Reshaping a minibinder for a NIPSNAP domain protein

The binder covers a patch of strands, helices and loops on a NIPSNAP domain-containing protein from Actinomycetota, where charged side chains lie among aromatic and aliphatic ones. All structures and outcomes here are computed, and none has been checked by experiment.

Target sequence: MAIVQLRRYELVPGTMDDFVAWFPRIVPVRAQYGFEVLFAYADRERNEFTWAVRYDGDLAAYEAQLEVYNASPERAAVFEGQPQRVATMHLALVDPVA

Starting binder, 69 residues: QQQQNETPAQQFLRRARRELARAVREGDLRALRNLYYMFDDMPEKSPEARELRRRVRRAYRYFLYLYSR

Predicted starting complex, target first:
Amino acid sequence: MAIVQLRRYELVPGTMDDFVAWFPRIVPVRAQYGFEVLFAYADRERNEFTWAVRYDGDLAAYEAQLEVYNASPERAAVFEGQPQRVATMHLALVDPVA
Amino acid sequence: QQQQNETPAQQFLRRARRELARAVREGDLRALRNLYYMFDDMPEKSPEARELRRRVRRAYRYFLYLYSR
Repeated sequence: MAIVQLRRYELVPGTMDDFVAWFPRIVPVRAQYGFEVLFAYADRERNEFTWAVRYDGDLAAYEAQLEVYNASPERAAVFEGQPQRVATMHLALVDPVA
Repeated sequence: QQQQNETPAQQFLRRARRELARAVREGDLRALRNLYYMFDDMPEKSPEARELRRRVRRAYRYFLYLYSR
């Protein structure tokens, strides 16, 4: 059983370059907690950032591990000092097709 | 005038609070689940953000139980 979550962000105007420079720091922390980042793309024309994670488990396990990740010191270190750059989130649990 | 000095973090929380109220009023489980996942990537740890997260989690779990019956 695998969970795949698509995350599409509309960013605060003017924050894309800083967001793209910072975002890769999340990837190893997500991986440490079992979340494989499948892709991460910047749509500069629309000022949107889209990425997805995969987790081997059912929905209950996914949500339990998210609670562990969100409380972790590693995540806290990545977000320390970071301003809120995401204005709107569009989230979905999705099925891979290709 | 003072409302125009809202930070992006404050704007994010205000919008999330408004959506929570709508989602609870309408019993919108999909919206509650999406609010629940929004906090995965929030850098702000203010008391206001932590309280809103608790309210979202509580509401999501309640409607999840209610609709699973």

Each round makes swaps in the template, the best binder so far, and is judged against it. Swaps carry forward only when the variant ranks higher.

1. Problem: What follows from R to I at position 15, R to P at 33, Y to F at 36 and R to H at 57? Solution: The variant ranks far lower and cannot be placed reliably. The swaps remove groups bonding to target A87 and E67, and proline may disrupt the binder's second helix.

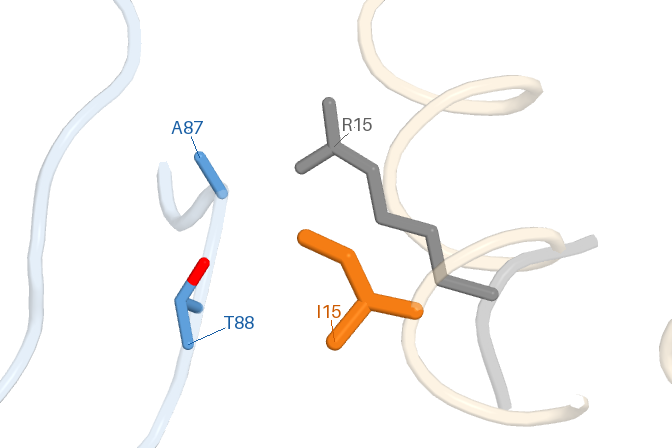
R to I at position 15 near target A87 and T88, with the old side chain gray, the new one orange and target residues blue. Dashes in these pictures mark polar contacts in a single prediction; the text goes by what most predictions agree on, which may be fewer bonds.

2. Problem: How do M to V at position 42 and R to Y at 53 fare? Solution: Predicted binding is essentially unchanged, and the template stays. Binder loop position 42 still bonds to target R75 through its backbone, which valine also supplies. In the third helix, position 53 gives up a salt bridge to target E67.

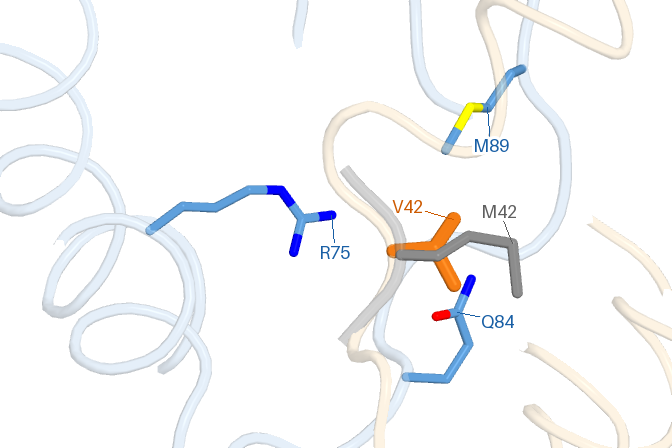
M to V at position 42, beside target R75, Q84 and M89.

3. Problem: What about Q to A at position 11 and E to R at 44? Solution: The pair ranks higher and becomes the template. Neither old residue has a steady target contact, but the new loop arginine hydrogen-bonds to target N70, including its backbone. That may outweigh the positive charge of target R75 nearby, though the swaps are not tested separately.

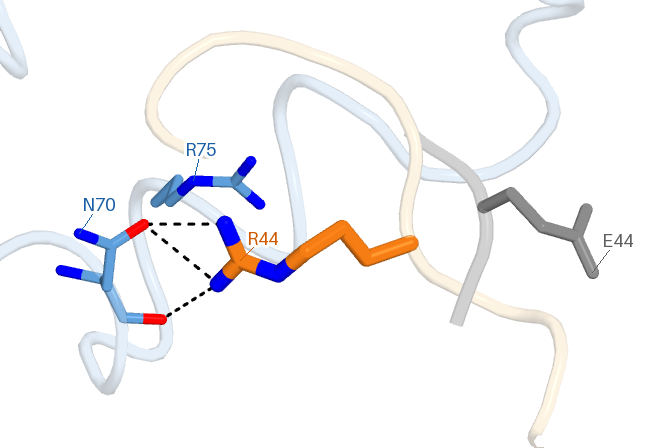
E to R at position 44, with target N70 and R75.

4. Problem: What comes of R to Y at position 15, R to A at 33, Y to M at 36 and D to N at 41? Solution: Predicted binding is greatly reduced, with no dependable pose. Binder D41 pairs with target R7 and R30, and neutral asparagine cannot form such salt bridges. That is one possible cause among several.

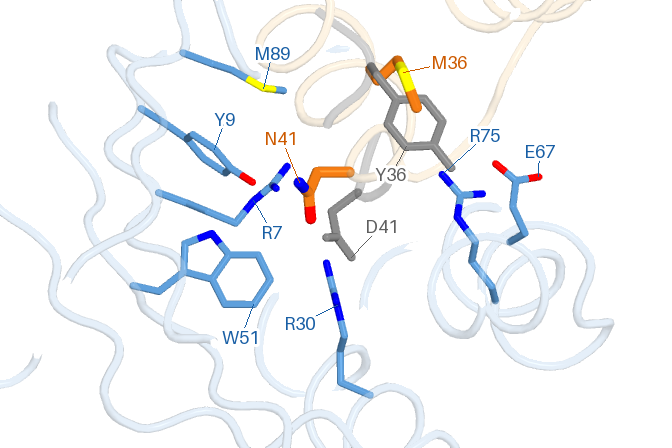
D to N at position 41 and Y to M at 36, overlaid on the earlier pose near target R7, R30 and E67.

5. Problem: How does the binder take M to V at position 42, K to D at 45, R to Y at 53 and Y to F at 62? Solution: Predicted binding is improved, and all four swaps enter the template. Binder V42 now rests against target Q84 and binder Y53 hydrogen-bonds to target N70, while salt bridges from positions 45 and 53 disappear. Binder position 62 has no steady target contact. The swaps at 42 and 53 make little difference in round 2, so one or both of the others probably contribute, though the contacts do not show how.

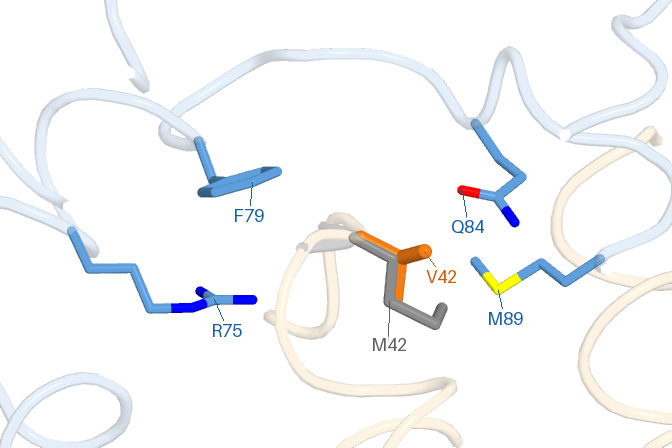
M to V at position 42, among target R75, F79, Q84 and M89.

6. Problem: What happens with R to A at position 44 and R to L at 61? Solution: The design ranks lower. Position 44 loses its hydrogen bonds to target N70, and position 61 its salt bridge to target E67. Nonpolar side chains can replace neither interaction.

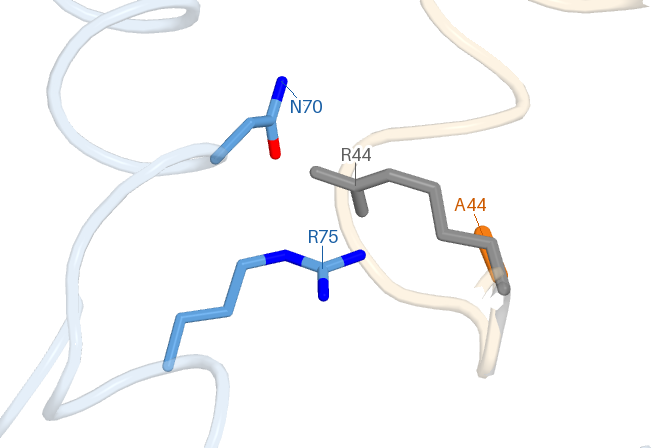
R to A at position 44, near target N70 and R75.

7. Problem: What results from R to M at position 15, Y to I at 37, D to Y at 41 and R to H at 61? Solution: The set is predicted to be highly damaging, and no convincing complex emerges. It removes the broad packing of binder Y37 along with charges facing target R7, R30 and E67, so the cause cannot be singled out.

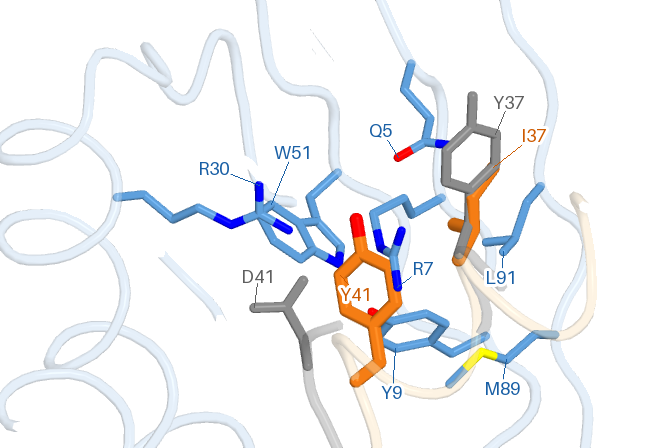
Y to I at position 37 and D to Y at 41, overlaid on the earlier pose near target Q5, R7, R30 and W51.

8. Problem: How do R to A at position 33 and Y to I at 60 compare with the template? Solution: Predicted binding is reduced. Both old residues hold target E63, arginine by a salt bridge and tyrosine by a hydrogen bond and packing. Neither replacement keeps a steady contact, suggesting that this glutamate benefits from polar partners.

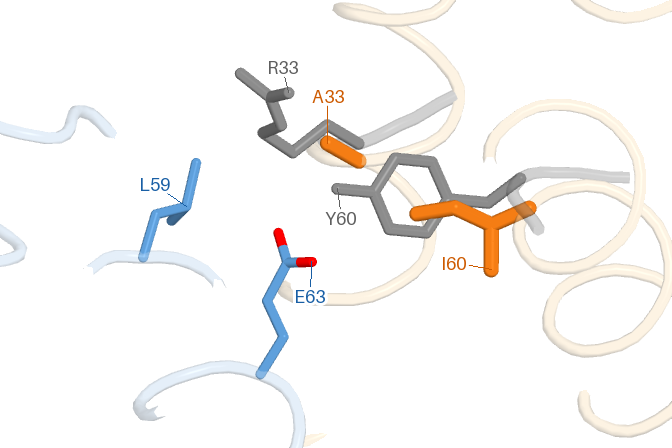
Y to I at position 60 and R to A at 33, by target L59 and E63.

9. Problem: What do Y to E at position 37 and Y to R at 60 bring? Solution: The variant ranks much lower. Binder Y37, in the second helix, nestles against target Q5, Y62, E63, L66 and L93. Glutamate bonds to target Q5 but loses that packing. New salt bridges from binder R60 to target E63 and E67 apparently do not compensate.

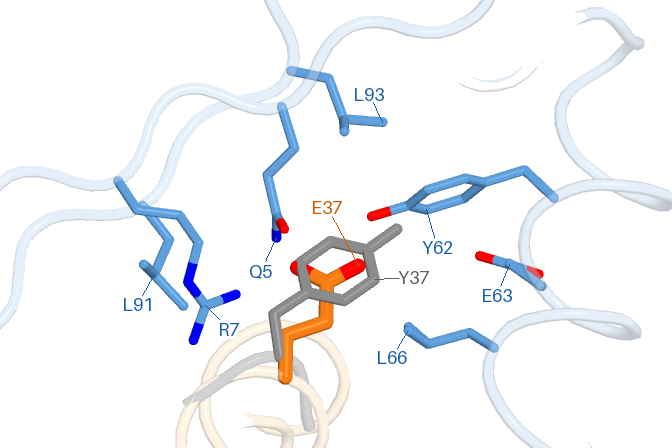
Y to E at position 37, among target Q5, Y62, E63, L66 and L93.

10. Problem: What about Y to L at position 37, D to N at 40, R to M at 57 and R to N at 61? Solution: Predicted binding is sharply reduced, leaving the binder's placement uncertain. The aromatic ring goes, as do charges pairing with target R7 and E67. Any of these losses could matter.

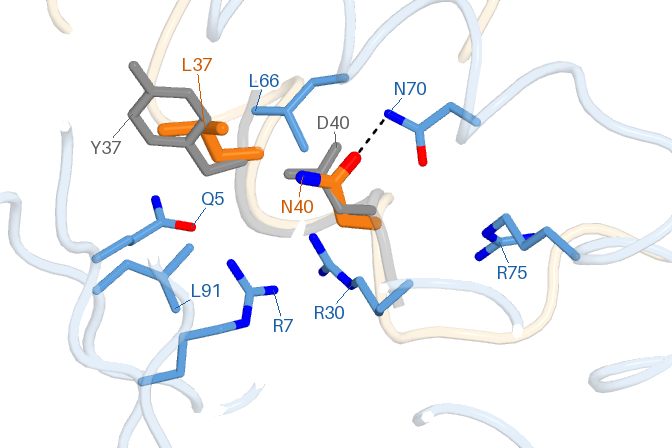
Y to L at position 37 and D to N at 40, near target R7, L66 and N70.

11. Problem: Where do A to V at position 9, F to L at 12, R to M at 15 and D to F at 41 lead? Solution: They rank far below the template. Binder F41 packs widely among hydrophobic target residues, including W22, I26 and W51, but forfeits the salt bridges to target R7 and R30. The first helix also loses contact with target M89 and A87. Added packing seems not to repay these losses.

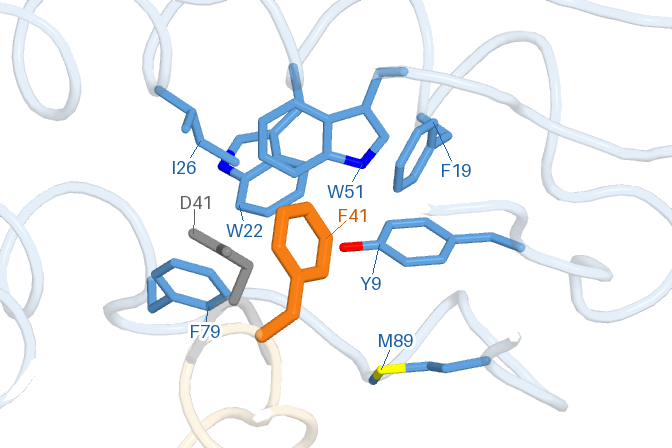
D to F at position 41, among target Y9, W22, I26, W51 and F79.

12. Problem: What is the effect of D to E at position 41 and L to A at 64? Solution: The pair is predicted to be tolerated, ranking about level with the template, which stays. The longer acid keeps its salt bridge to target R30 and hydrogen bond to target Y69, although salt bridges to target R7 are lost. Retaining the charge may be enough. Binder L64 only grazes the target.

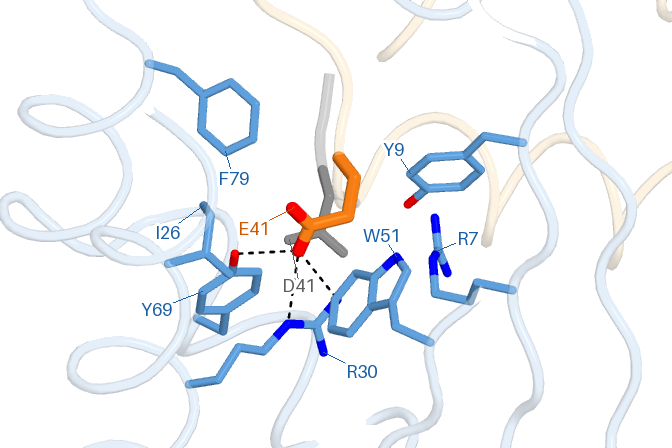
D to E at position 41, with target R7, R30, W51 and Y69.

13. Problem: How do F to Y at position 39, P to A at 43, D to I at 45 and Y to R at 60 fare? Solution: Predicted binding is much reduced. Position 39 loses its backbone bond to target R75, position 43 its packing against target Q82 and Q84, and position 60 trades ring packing for a salt bridge to target E63. Binder I45 now meets target R75. Removing proline may also loosen the loop.

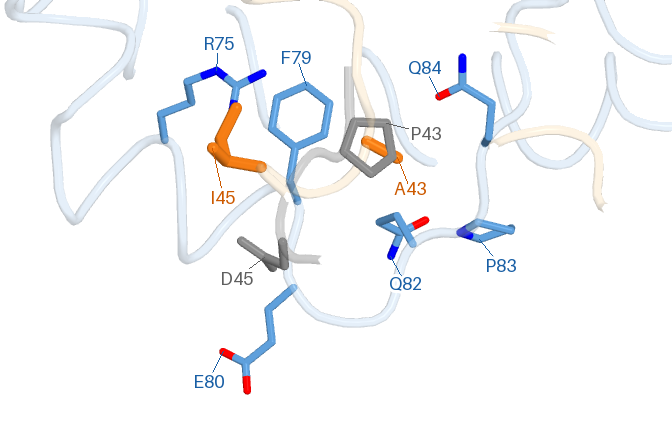
P to A at position 43 and D to I at 45, near target R75, F79, Q82 and Q84.

14. Problem: What follows from F to Y at position 12 and R to Y at 57? Solution: The design ranks lower. The ring at 12 shifts from target M89 to V86, and position 57 exchanges its salt bridge to target E67 for a hydrogen bond and packing. Binder Y36 also loses hydrogen bonds, so the cost may be partly indirect.

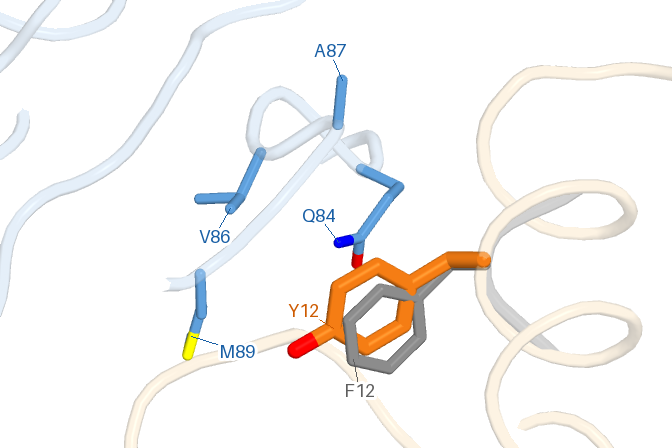
F to Y at position 12, beside target Q84, V86 and M89.

15. Problem: What happens with Y to F at position 37, V to E at 42, P to H at 43 and R to H at 44? Solution: Together they are predicted to be very damaging. Binder F37 keeps its packing but lacks the hydroxyl that bonds to target E63, and binder H44 lets go of target N70. Positions 42 and 43 touch more of the target, apparently without offsetting the lost hydrogen bonds.

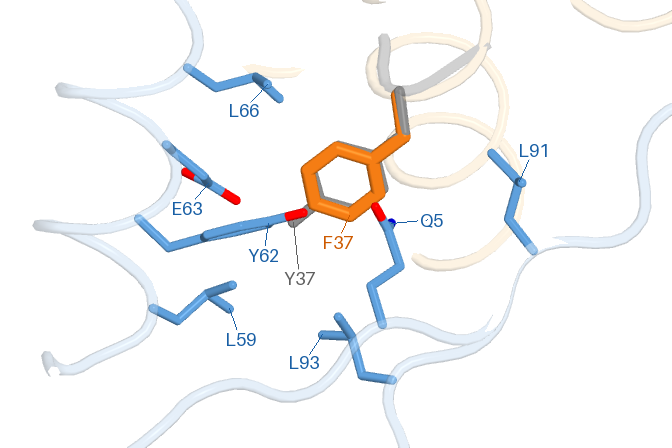
Y to F at position 37, among target Q5, Y62, E63, L66 and L93.

16. Problem: How does the binder take D to W at position 40 and R to E at 44? Solution: It ranks far lower. Tryptophan lies against target L66 and N70 but cannot form aspartate's salt bridge to target R7. Glutamate at 44 makes no steady contact, just as in the starting binder.

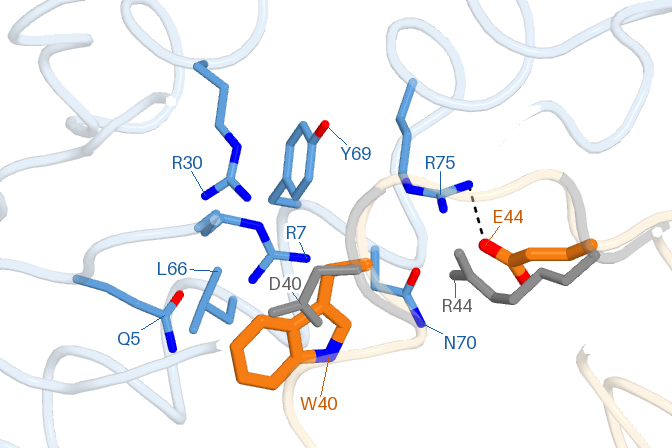
D to W at position 40 and R to E at 44, near target R7, L66, N70 and R75.

17. Problem: What comes of M to Y at position 38, D to S at 40, D to F at 41 and P to K at 43? Solution: Predicted binding is severely reduced, and no pose is trustworthy. Losing both acids facing target R7 is a plausible cause, though the residues lying against target M89 and F79 change too.

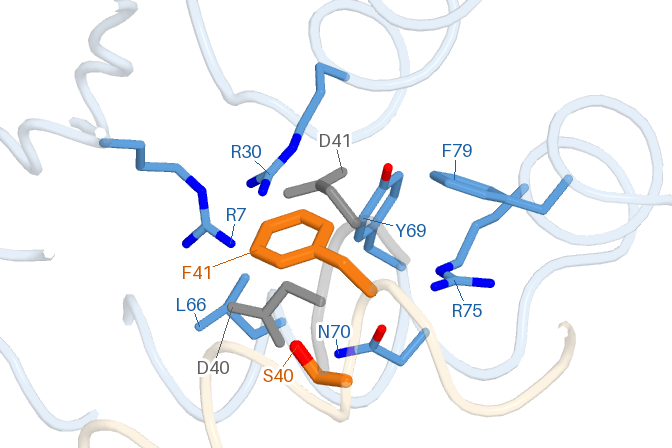
D to F at position 41 and D to S at 40, near target R7, R30, Y69 and N70.

The best design is the template from round 5, which ranks far higher than the start and has a confidently predicted interface. It carries Q to A at position 11, M to V at 42, E to R at 44, K to D at 45, R to Y at 53 and Y to F at 62.

Final binder: QQQQNETPAQAFLRRARRELARAVREGDLRALRNLYYMFDDVPRDSPEARELYRRVRRAYRFFLYLYSR

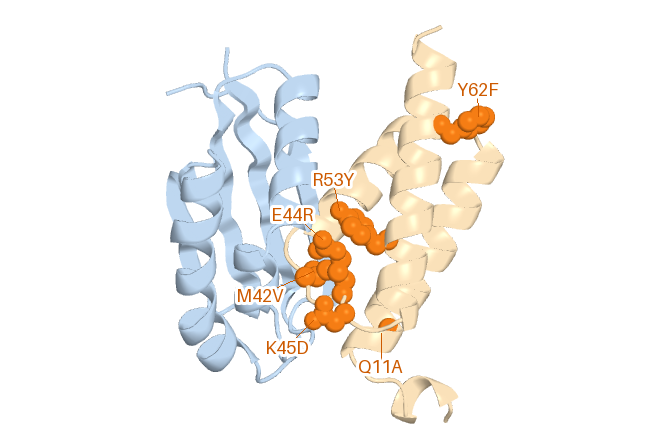
The final complex, with the target pale blue, the binder pale orange and side chains that differ from the start as orange spheres.

What does this target want from a binder? The predictions favor an interface centered on the second helix and the loop after it. Binder positions 40 and 41 suit acids facing the target's R7 and R30 patch, with glutamate tolerated at 41. Position 37 suits tyrosine, which offers both packing and a hydrogen bond. In the loop, the favored design has valine at 42, proline at 43 and an arginine at 44 that reaches target N70.

Around this center, the predictions favor binder R33, Y36, R57, Y60 and R61 along the target's acidic E63 and E67, with binder F12 and R15 near target M89 and A87. They argue against neutralizing the central acids, removing the ring at 37, or trading polar partners for hydrophobic bulk, even where contact increases. Since every round combines swaps, each preference for a single position remains an inference.